Antibody recognition of a T9SS type A sorting domain

The target was a T9SS type A sorting domain-containing protein from Bacteroidales, and the sequence used may represent a single domain of it.

Target sequence: MENQTTTSCFSVFPNPATNNIRIASPVRISKAHIVNTEGQIVKTMIVNDYNLEMNAKNLISGLYILQIYVSSELFIQRIIILN

The site was a surface of strands and adjoining loop residues, and the binder was an antibody Fv with a heavy and a light chain.

Starting design: VH: DVQLQESGPSLVKPSQTLSLTCSVTGDSVTSDYWSWIRKFPGNRLEYMGYVDDDGITYYNPSLKSRISITRDTSKNQYYLDLNSVTTEDTATYYCANLNKAYWGQGTLVTVSA VL: DIVLTQSPATLSVTPGNSVSLSCRASQSVLFLLHWYQQKSHESPRLLIKAASILESGIPSRFSGSGSGTDFTLSINSVETEDFGMYFCQQSLGEPPTFGGGTKLEIK

Predicted structure:
Amino acid sequence: MENQTTTSCFSVFPNPATNNIRIASPVRISKAHIVNTEGQIVKTMIVNDYNLEMNAKNLISGLYILQIYVSSELFIQRIIILN
Amino acid sequence: DVQLQESGPSLVKPSQTLSLTCSVTGDSVTSDYWSWIRKFPGNRLEYMGYVDDDGITYYNPSLKSRISITRDTSKNQYYLDLNSVTTEDTATYYCANLNKAYWGQGTLVTVSA
Amino acid sequence: DIVLTQSPATLSVTPGNSVSLSCRASQSVLFLLHWYQQKSHESPRLLIKAASILESGIPSRFSGSGSGTDFTLSINSVETEDFGMYFCQQSLGEPPTFGGGTKLEIK
């Protein structure tokens, strides 16, 4: 029973990001993906925590989609990487 | 030049474990995402799961208690084990890397008594 | 799961004419929608990635458009080698899912 209103307070920072992307959540995050503009998954992290830090150091500068999973529910954030 | 080749039995009895191997040449199973996908009679495709460069796996919840995906980095292979099969698991099984658009030729596995 | 509904199920076309194939998602998949071709006895072949990006080596008569829930694969001036099955696939949700396919056949 999840929707955008219950998870709209994810904090994803910094944006633009350089080395790391930090995600702070009011609910436990189970997994996150970073996906590029061609639809390829370039990073995956499995966690069980309210806070997550993802390494973006080797990602090419550009627009990415951050997929954040809470249980089986998926939430999306757009991020800019500057490397 | 990258090639993926499925191998394993073409006939499996109900309740047994279906075990398949994907042999990869021209790329490394220690990089990127390596998947299993199956196509049922009637052309329905189902994503089964992956193993990634860190060895993290994902399994489709429809298969979660029955599926295992593993790899052997020294042989550059990755594997599918599907437990407790029924005739509904009859399908053509593909190994694939969706990021790079690599697909094996597919292997038909029939589950019947 | 995100359901992808393809239409029509079968499309008959005379070579030289153009066609459009539809894929509709049960919820937004943003731009994360991909198109595959599968001919008899062959593996799927990626045609279009991320809604509109033509895969390397694919003829330019293929193109894709759309975003969110509604997507179209267009084939301009269909050639005889184009007949076969066409599938859409979304990669936003887990599991990734495929549409039921459109059979393109020569009239």
């Amino acid at each position: 029973m999840e929707n955008q209103t219950t998870t709209s307070c994810f904090s994803v920072f910094p944006n633009p990001a350089t080395n790391n992307i930090r995600i702070a959540s009011p609910v436990r995050i189970s997994k996150a993906h970073i996906v590029n503009t061609e639809g390829q998954i370039v990073k995956t992290m499995i966690v069980n925590d309210y806070n997550l830090e993802m390494n973006a150091k080797n990602l090419i500068s550009g627009l990415y989609i951050l997929q954040i999973y809470v249980s089986s529910e998926l939430f999306i954030q757009r991020i800019i990487i500057l490397n | 030049d990258v090639q993926l080749q499925e191998s394993g039995p073409s006939l499996v009895k109900p309740s047994q474990t279906l075990s398949l191997t994907c042999s990869v040449t021209g790329d490394s199973v220690t990089s990127d995402y390596w998947s299993w996908i199956r196509k049922f009679p009637g052309n329905r495709l189902e994503y089964m799961g992956y193993v990634d460069d860190d060895g993290i796996t994902y399994y489709n919840p429809s298969l979660k208690s029955r599926i295992s995906i593993t790899r052997d980095t020294s042989k550059n292979q990755y594997y599918l084990d599907l437990n407790s099969v029924t005739t509904e698991d009859t399908a053509t099984y593909y190994c694939a890397n969706l990021n790079k658009a690599y697909w094996g030729q597919g292997t038909l596995v029939t589950v019947s008594a | 799961d995100i359901v992808l509904t393809q239409s029509p199920a079968t499309l008959s076309v005379t070579p030289g004419n153009s066609v459009s194939l539809s894929c509709r998602a049960s919820q937004s998949v943003l731009f994360l929608l991909h198109w595959y071709q599968q001919k008899s006895h062959e593996s799927p072949r990626l045609l279009i990635k991320a809604a509109s990006i033509l895969e390397s080596g694919i003829p330019s008569r293929f193109s894709g458009s759309g975003s969110g829930t509604d997507f179209t694969l267009s084939i301009n001036s269909v050639e005889t080698e184009d007949f076969g099955m066409y599938f859409c696939q979304q990669s936003l949700g887990e599991p990734p899912t495929f549409g039921g396919g459109t059979k393109l056949e020569i009239k």

Residues are numbered sequentially along each chain, without an antibody numbering scheme. All structures and outcomes described here were computed, and none was measured.

On the target, the loop from N36 to I41 presented the acidic E38. The strands offered nonpolar side chains such as V35, I46, I65, L74 and I76, polar ones such as H33, T44, Q67 and Y69, and the basic K31, K43 and R78. In the starting design, the heavy chain met target Q40, I41, T44 and I46, while the light chain reached from target T37 and E38 across the strands to K31 and Y69. This design was the first baseline, and each round tested a substitution against the baseline of the time.

In round 1, light L92D was predicted to weaken binding greatly. The leucine, in CDR-L3, had rested against target I76 while its backbone formed a hydrogen bond to target Q67. With aspartate, the antibody could not be placed reliably on the target. A charged group was probably a poor partner for the isoleucine, since it would have to shed water with little in return. Leucine was retained.

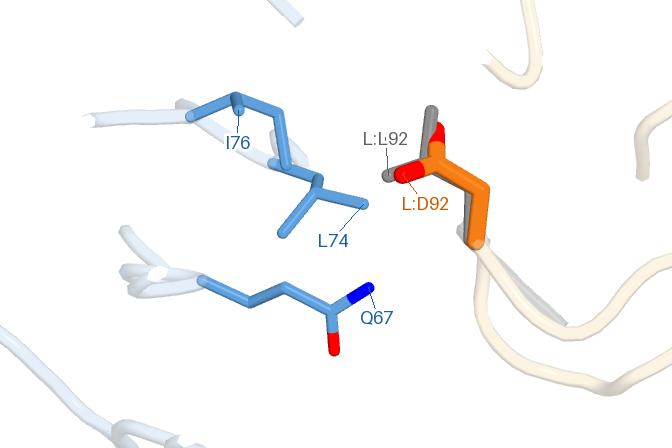
Light L92D near target Q67, L74 and I76, with the old side chain in gray, the new one in orange and target residues in blue. In every panel, a dashed line is a polar contact in that particular model; the text follows the consensus of the predictions, so the two can differ.

Round 2 tested light F31W in CDR-L1, and predicted affinity was essentially unchanged. Phenylalanine had lain against target T37 and I65. Tryptophan kept those contacts, reached target R78 and formed a hydrogen bond to the backbone of T37. The position appeared to accept either aromatic ring, but the extra contacts brought no clear advantage, and the baseline kept phenylalanine.

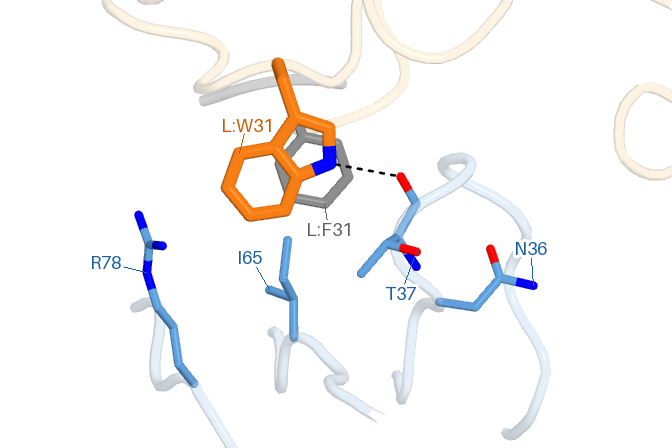
Light F31W with target N36, T37, I65 and R78.

With heavy Y33W in round 3, the modelled interaction got much weaker. This CDR-H1 tyrosine had fitted against target I41 and T44 and made hydrogen bonds to T44, including its backbone. The variant had no dependable bound arrangement and was dropped. Tryptophan is bulkier and lacks a hydroxyl that can both donate and accept a hydrogen bond, so it probably could not reproduce that fit.

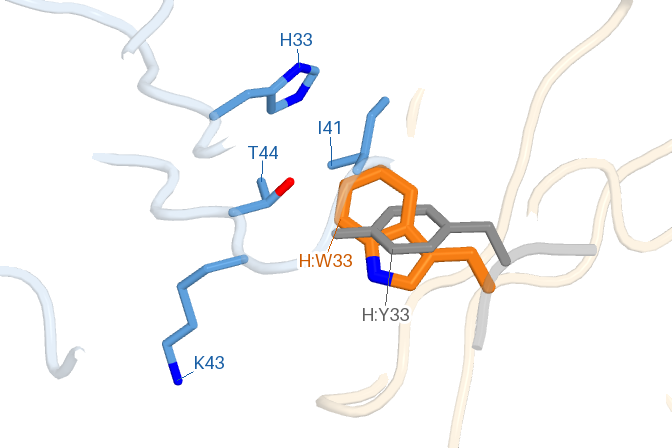
Heavy Y33W with target H33, I41, K43 and T44.

Light I53A, in round 4, came out far behind in the prediction. The CDR-L2 isoleucine had flanked target E38 together with light A50 and light K49, a framework residue that formed a salt bridge to the glutamate. With alanine, the placement of the antibody became uncertain. A methyl group may have been too small to support E38 beside the lysine, and the substitution was not kept.

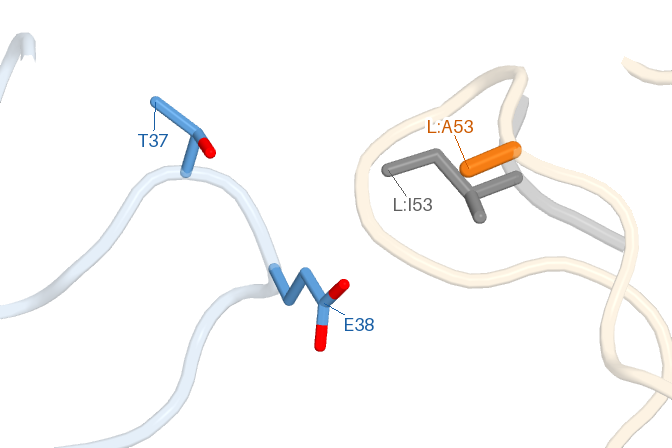
Light I53A beside target T37 and E38.

Round 5 introduced heavy Y33E, and predicted affinity fell sharply. No credible complex emerged to show what became of the tyrosine's contacts with target I41 and T44. Glutamate can accept hydrogen bonds but offers no ring to lay against an isoleucine. Taken with the tryptophan result, this suggested that the site favored the combination of ring and hydroxyl, and tyrosine stayed.

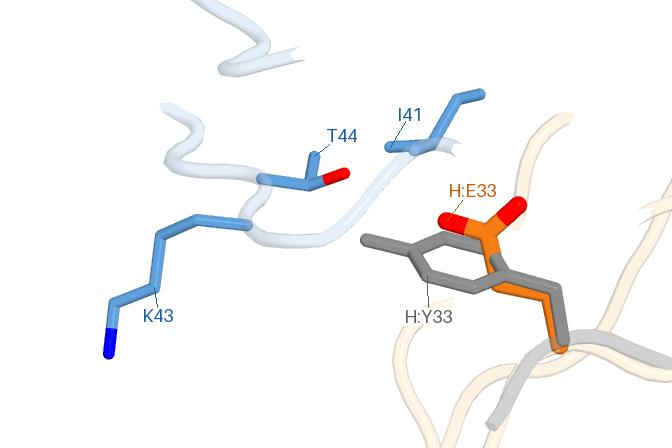
Heavy Y33E laid onto the earlier design's pose, with target I41, K43 and T44.

In round 6, light I53L came out about level with the baseline in the prediction. Leucine lay against target E38 just as isoleucine had. The two have the same volume but branch differently, which suggested that nonpolar bulk mattered more here than exact shape. The baseline was left as it was.

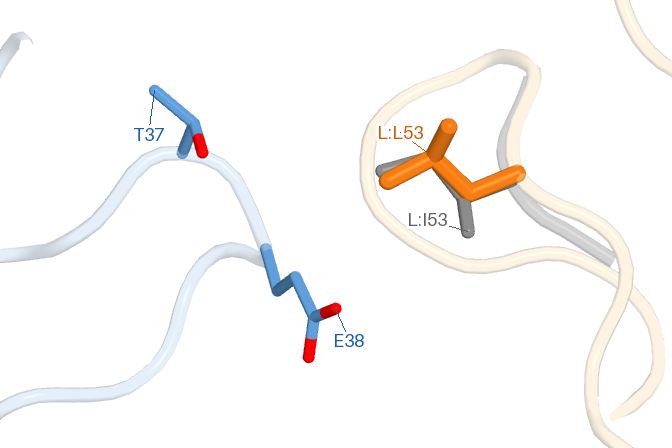
Light I53L beside target T37 and E38.

Light I53T, tested in round 7, was expected to be a weaker binder. The contact with target E38 could no longer be assessed because the bound geometry was uncertain. Threonine branches as isoleucine does, but it is smaller and polar. Its penalty was milder than that of alanine, consistent with a graded preference for a large aliphatic side chain, and isoleucine was again retained.

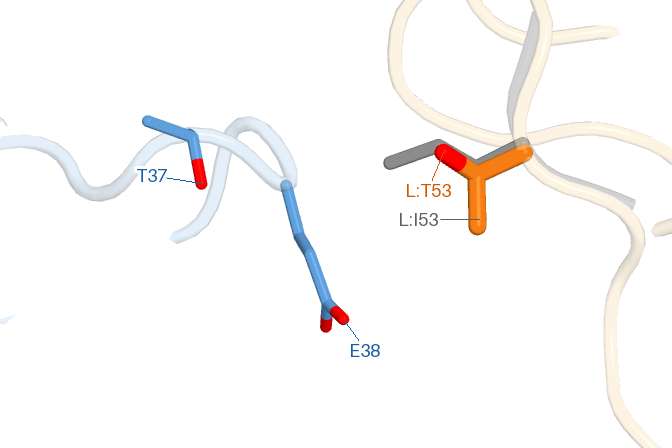
Light I53T beside target T37 and E38.

Round 8 made the substitution heavy D52S in CDR-H2, and predicted affinity rose. The aspartate had only grazed target T44, and serine made no persistent contact with the target at all. Nearby, however, heavy I56 now settled against T44. Removing a charge that had no good partner on the target may have let this loop fit more closely. The serine variant became the baseline.

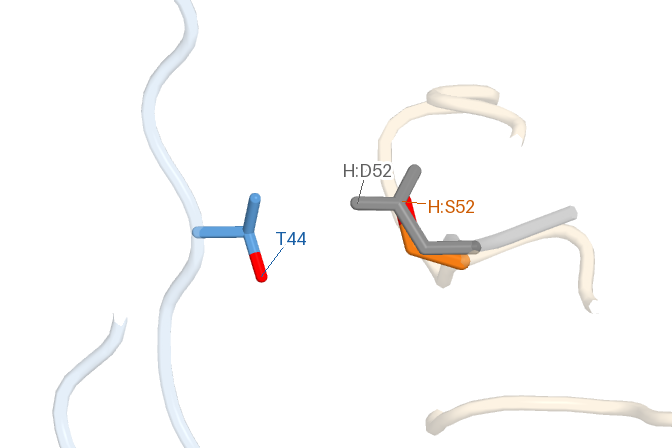
Heavy D52S near target T44.

Heavy N99G, in round 9, was predicted to weaken binding severely. This CDR-H3 asparagine had lain along target Q40, hydrogen bonding to it through its own backbone, and had also bonded to the backbone of target I41. The glycine variant found no well-defined position and was discarded. Loss of the amide side chain and a more flexible loop could both have contributed.

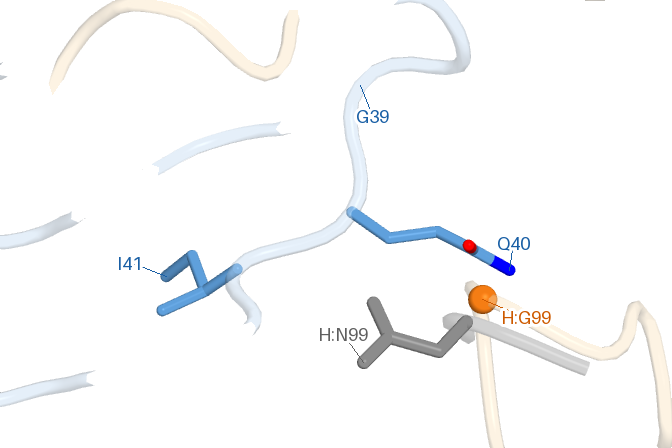
Heavy N99G with target G39, Q40 and I41.

The modelled interaction got weaker with heavy I56E in round 10. In the baseline, this CDR-H2 isoleucine touched both target T44 and I46, whereas glutamate kept only the contact with I46. The substitution thus gave up the contact gained in round 8 and set a charge beside a nonpolar side chain, either of which could explain the decline. Isoleucine remained.

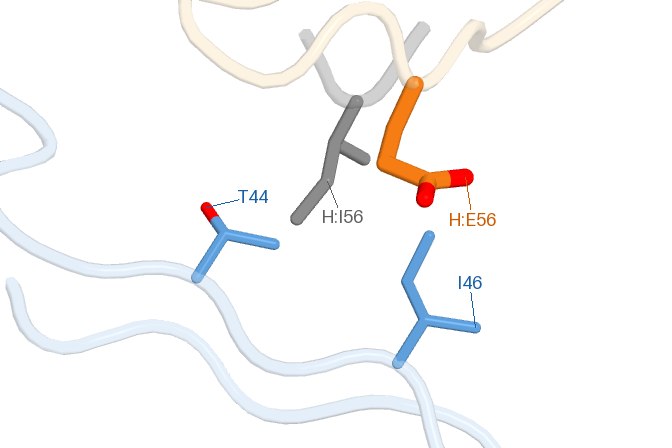
Heavy I56E with target T44 and I46.

Round 11 tested heavy Y58P, also in CDR-H2, which came out far behind in the prediction. Tyrosine and proline alike only brushed target K31, and the losses appeared elsewhere. Heavy Y33 lost its hydrogen bond to the backbone of target T44, heavy I56 lost contact with T44, and light E94 lost its hydrogen bond to target H33. Removing the ring or constraining the backbone with proline probably disturbed the support for these residues. The substitution was rejected.

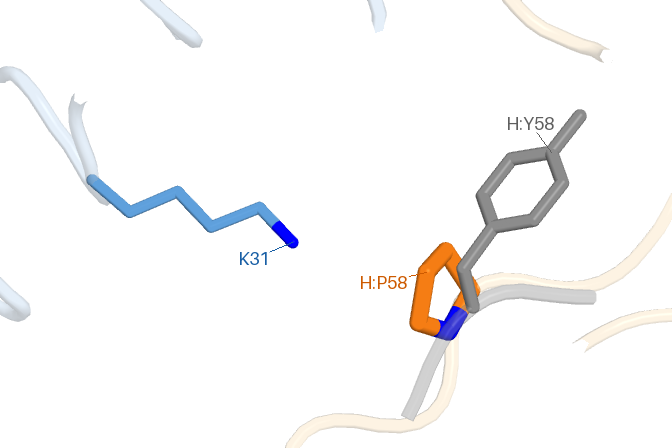
Heavy Y58P near target K31, with the old binder laid onto the new pose.

In round 12, light G93D was predicted to strengthen binding. Glycine at this CDR-L3 position had made no lasting contact, while aspartate formed a hydrogen bond to target Y69 and rested against target L74. Its neighbors also gained hydrogen bonds through their backbones, light S91 to target Q67 and light E94 to target Y69. Replacing a flexible residue with an anchored one may have aligned the loop with the target's strands. Light G93D joined heavy D52S in the baseline.

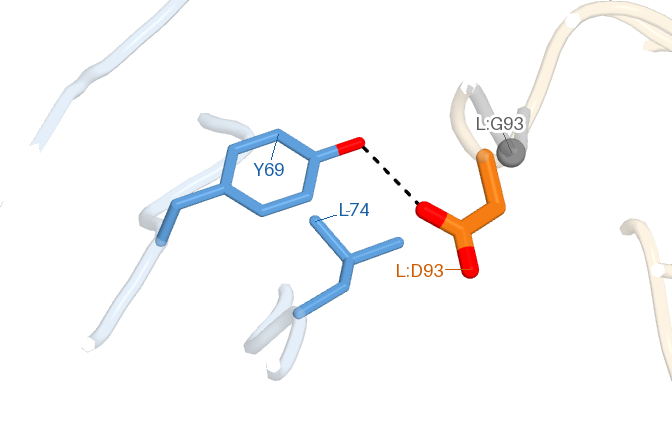
Light G93D with target Y69 and L74.

Light H34A, in round 13, left predicted affinity about where it was. The CDR-L1 histidine had made only glancing contact with target E38 and G39. Alanine had no regular contact with the target, although light L32 now lay against G39. The histidine ring seemed to contribute little, or its loss was offset by this adjustment. The substitution was not carried forward.

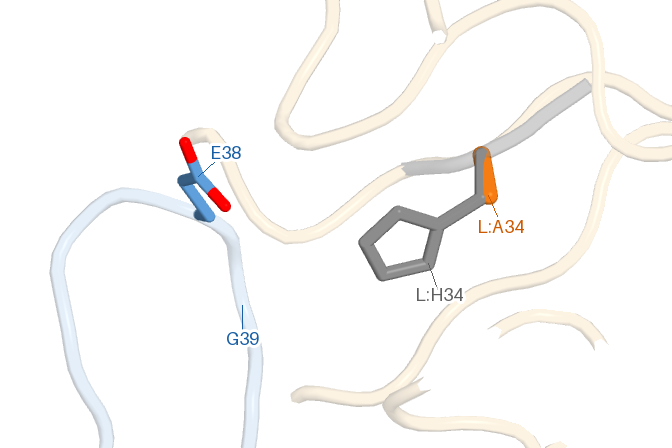
Light H34A near target E38 and G39.

Round 14 tried light H34D, and this variant was expected to be a far weaker binder. It yielded no trustworthy model of the complex. Since alanine had been tolerated, losing the histidine's marginal contacts was an unlikely cause. More plausibly, the new carboxylate repelled target E38 or was costly to bury near it. Histidine was kept.

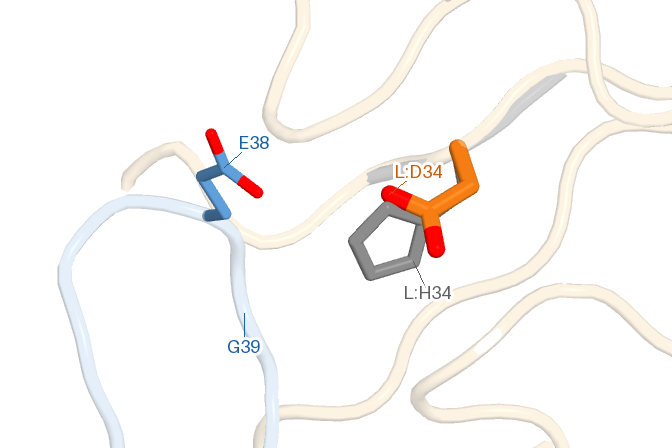
Light H34D laid onto the earlier design's pose, with target E38 and G39.

Predicted affinity fell steeply with light L30R in round 15. The CDR-L1 leucine had scarcely reached target I76 and R78, and the variant could not be positioned with confidence. Such slight contacts did not explain so large an effect, although repulsion between the new arginine and target R78 was a possibility. The baseline kept leucine.

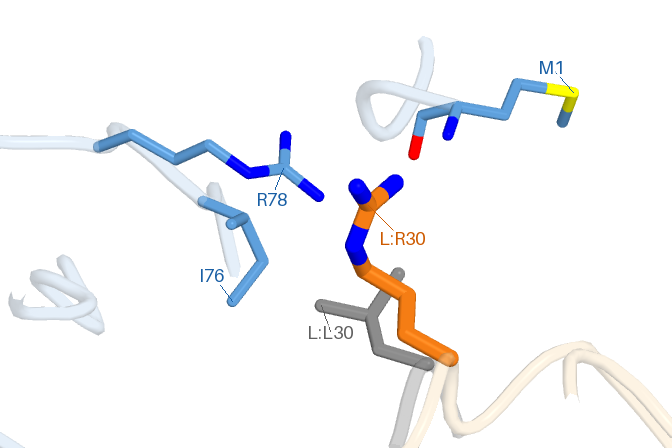
Light L30R laid onto the earlier design's pose, with target M1, I76 and R78.

In round 16, heavy N99K made the modelled interaction much weaker. Where asparagine had been hydrogen bonded to target Q40 and the backbone of I41, lysine left the binding mode unresolved and was not adopted. Both removing the side chain and replacing it with a long, charged one had now been costly, which pointed to a need for a compact, neutral amide against the target loop.

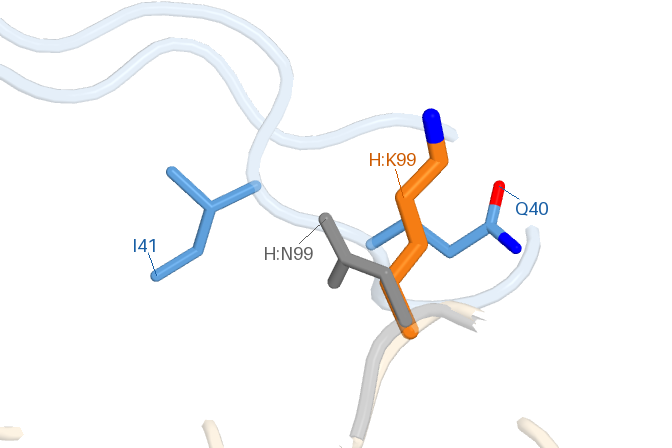
Heavy N99K laid onto the earlier design's pose, with target Q40 and I41.

Light D93I, in round 17, came out behind in the prediction. Isoleucine preserved the contact with target L74 but could not supply the aspartate's hydrogen bond to target Y69. The backbone hydrogen bonds from light S91 to target Q67 and from light E94 to Y69 disappeared too. As neither glycine nor isoleucine supported this network, it probably depended on the polar group and not merely on filling space. Aspartate stayed.

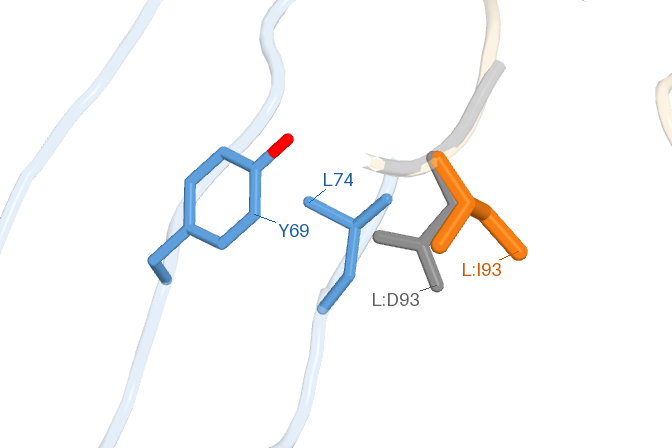
Light D93I with target Y69 and L74.

The best design overall was the baseline established in round 12, carrying heavy D52S and light G93D. It came out far ahead of the starting design in the prediction, and its interface was modelled with confidence.

Final design: VH: DVQLQESGPSLVKPSQTLSLTCSVTGDSVTSDYWSWIRKFPGNRLEYMGYVSDDGITYYNPSLKSRISITRDTSKNQYYLDLNSVTTEDTATYYCANLNKAYWGQGTLVTVSA VL: DIVLTQSPATLSVTPGNSVSLSCRASQSVLFLLHWYQQKSHESPRLLIKAASILESGIPSRFSGSGSGTDFTLSINSVETEDFGMYFCQQSLDEPPTFGGGTKLEIK

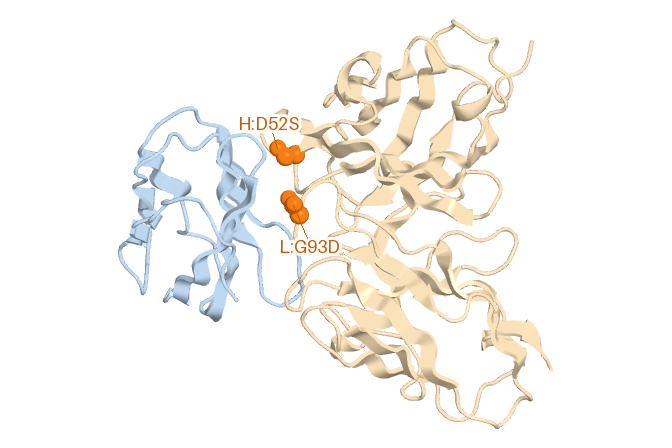
The whole final complex, with the target in pale blue, the binder in pale orange and the side chains of heavy D52S and light G93D as orange spheres.

On the heavy chain, the predictions favored tyrosine at 33 against target I41 and T44, asparagine at 99 against target Q40 and I41, and the nonpolar isoleucine at 56 over target T44 and I46. A small, neutral serine was preferred to aspartate at heavy 52. Heavy Y58 appeared to support the interface despite having little direct contact.

On the light chain, they favored an aromatic ring at 31 against target T37 and I65, and isoleucine or leucine at 53 beside the salt bridge from light K49 to target E38. CDR-L3 fared best with leucine at 92 on target L74 and I76 and a hydrogen-bonding aspartate at 93 facing target Y69. Light E94 paired with target K31, although neither it nor light K49 was varied.

The predictions argued against acidic residues on nonpolar patches, as at light 92 and heavy 33 and 56, and against like charges near target E38 or R78. They also disfavored shrinking light 53, enlarging the ring at heavy 33, placing proline at heavy 58, and giving up the hydrogen-bonding side chains at heavy 99 and light 93.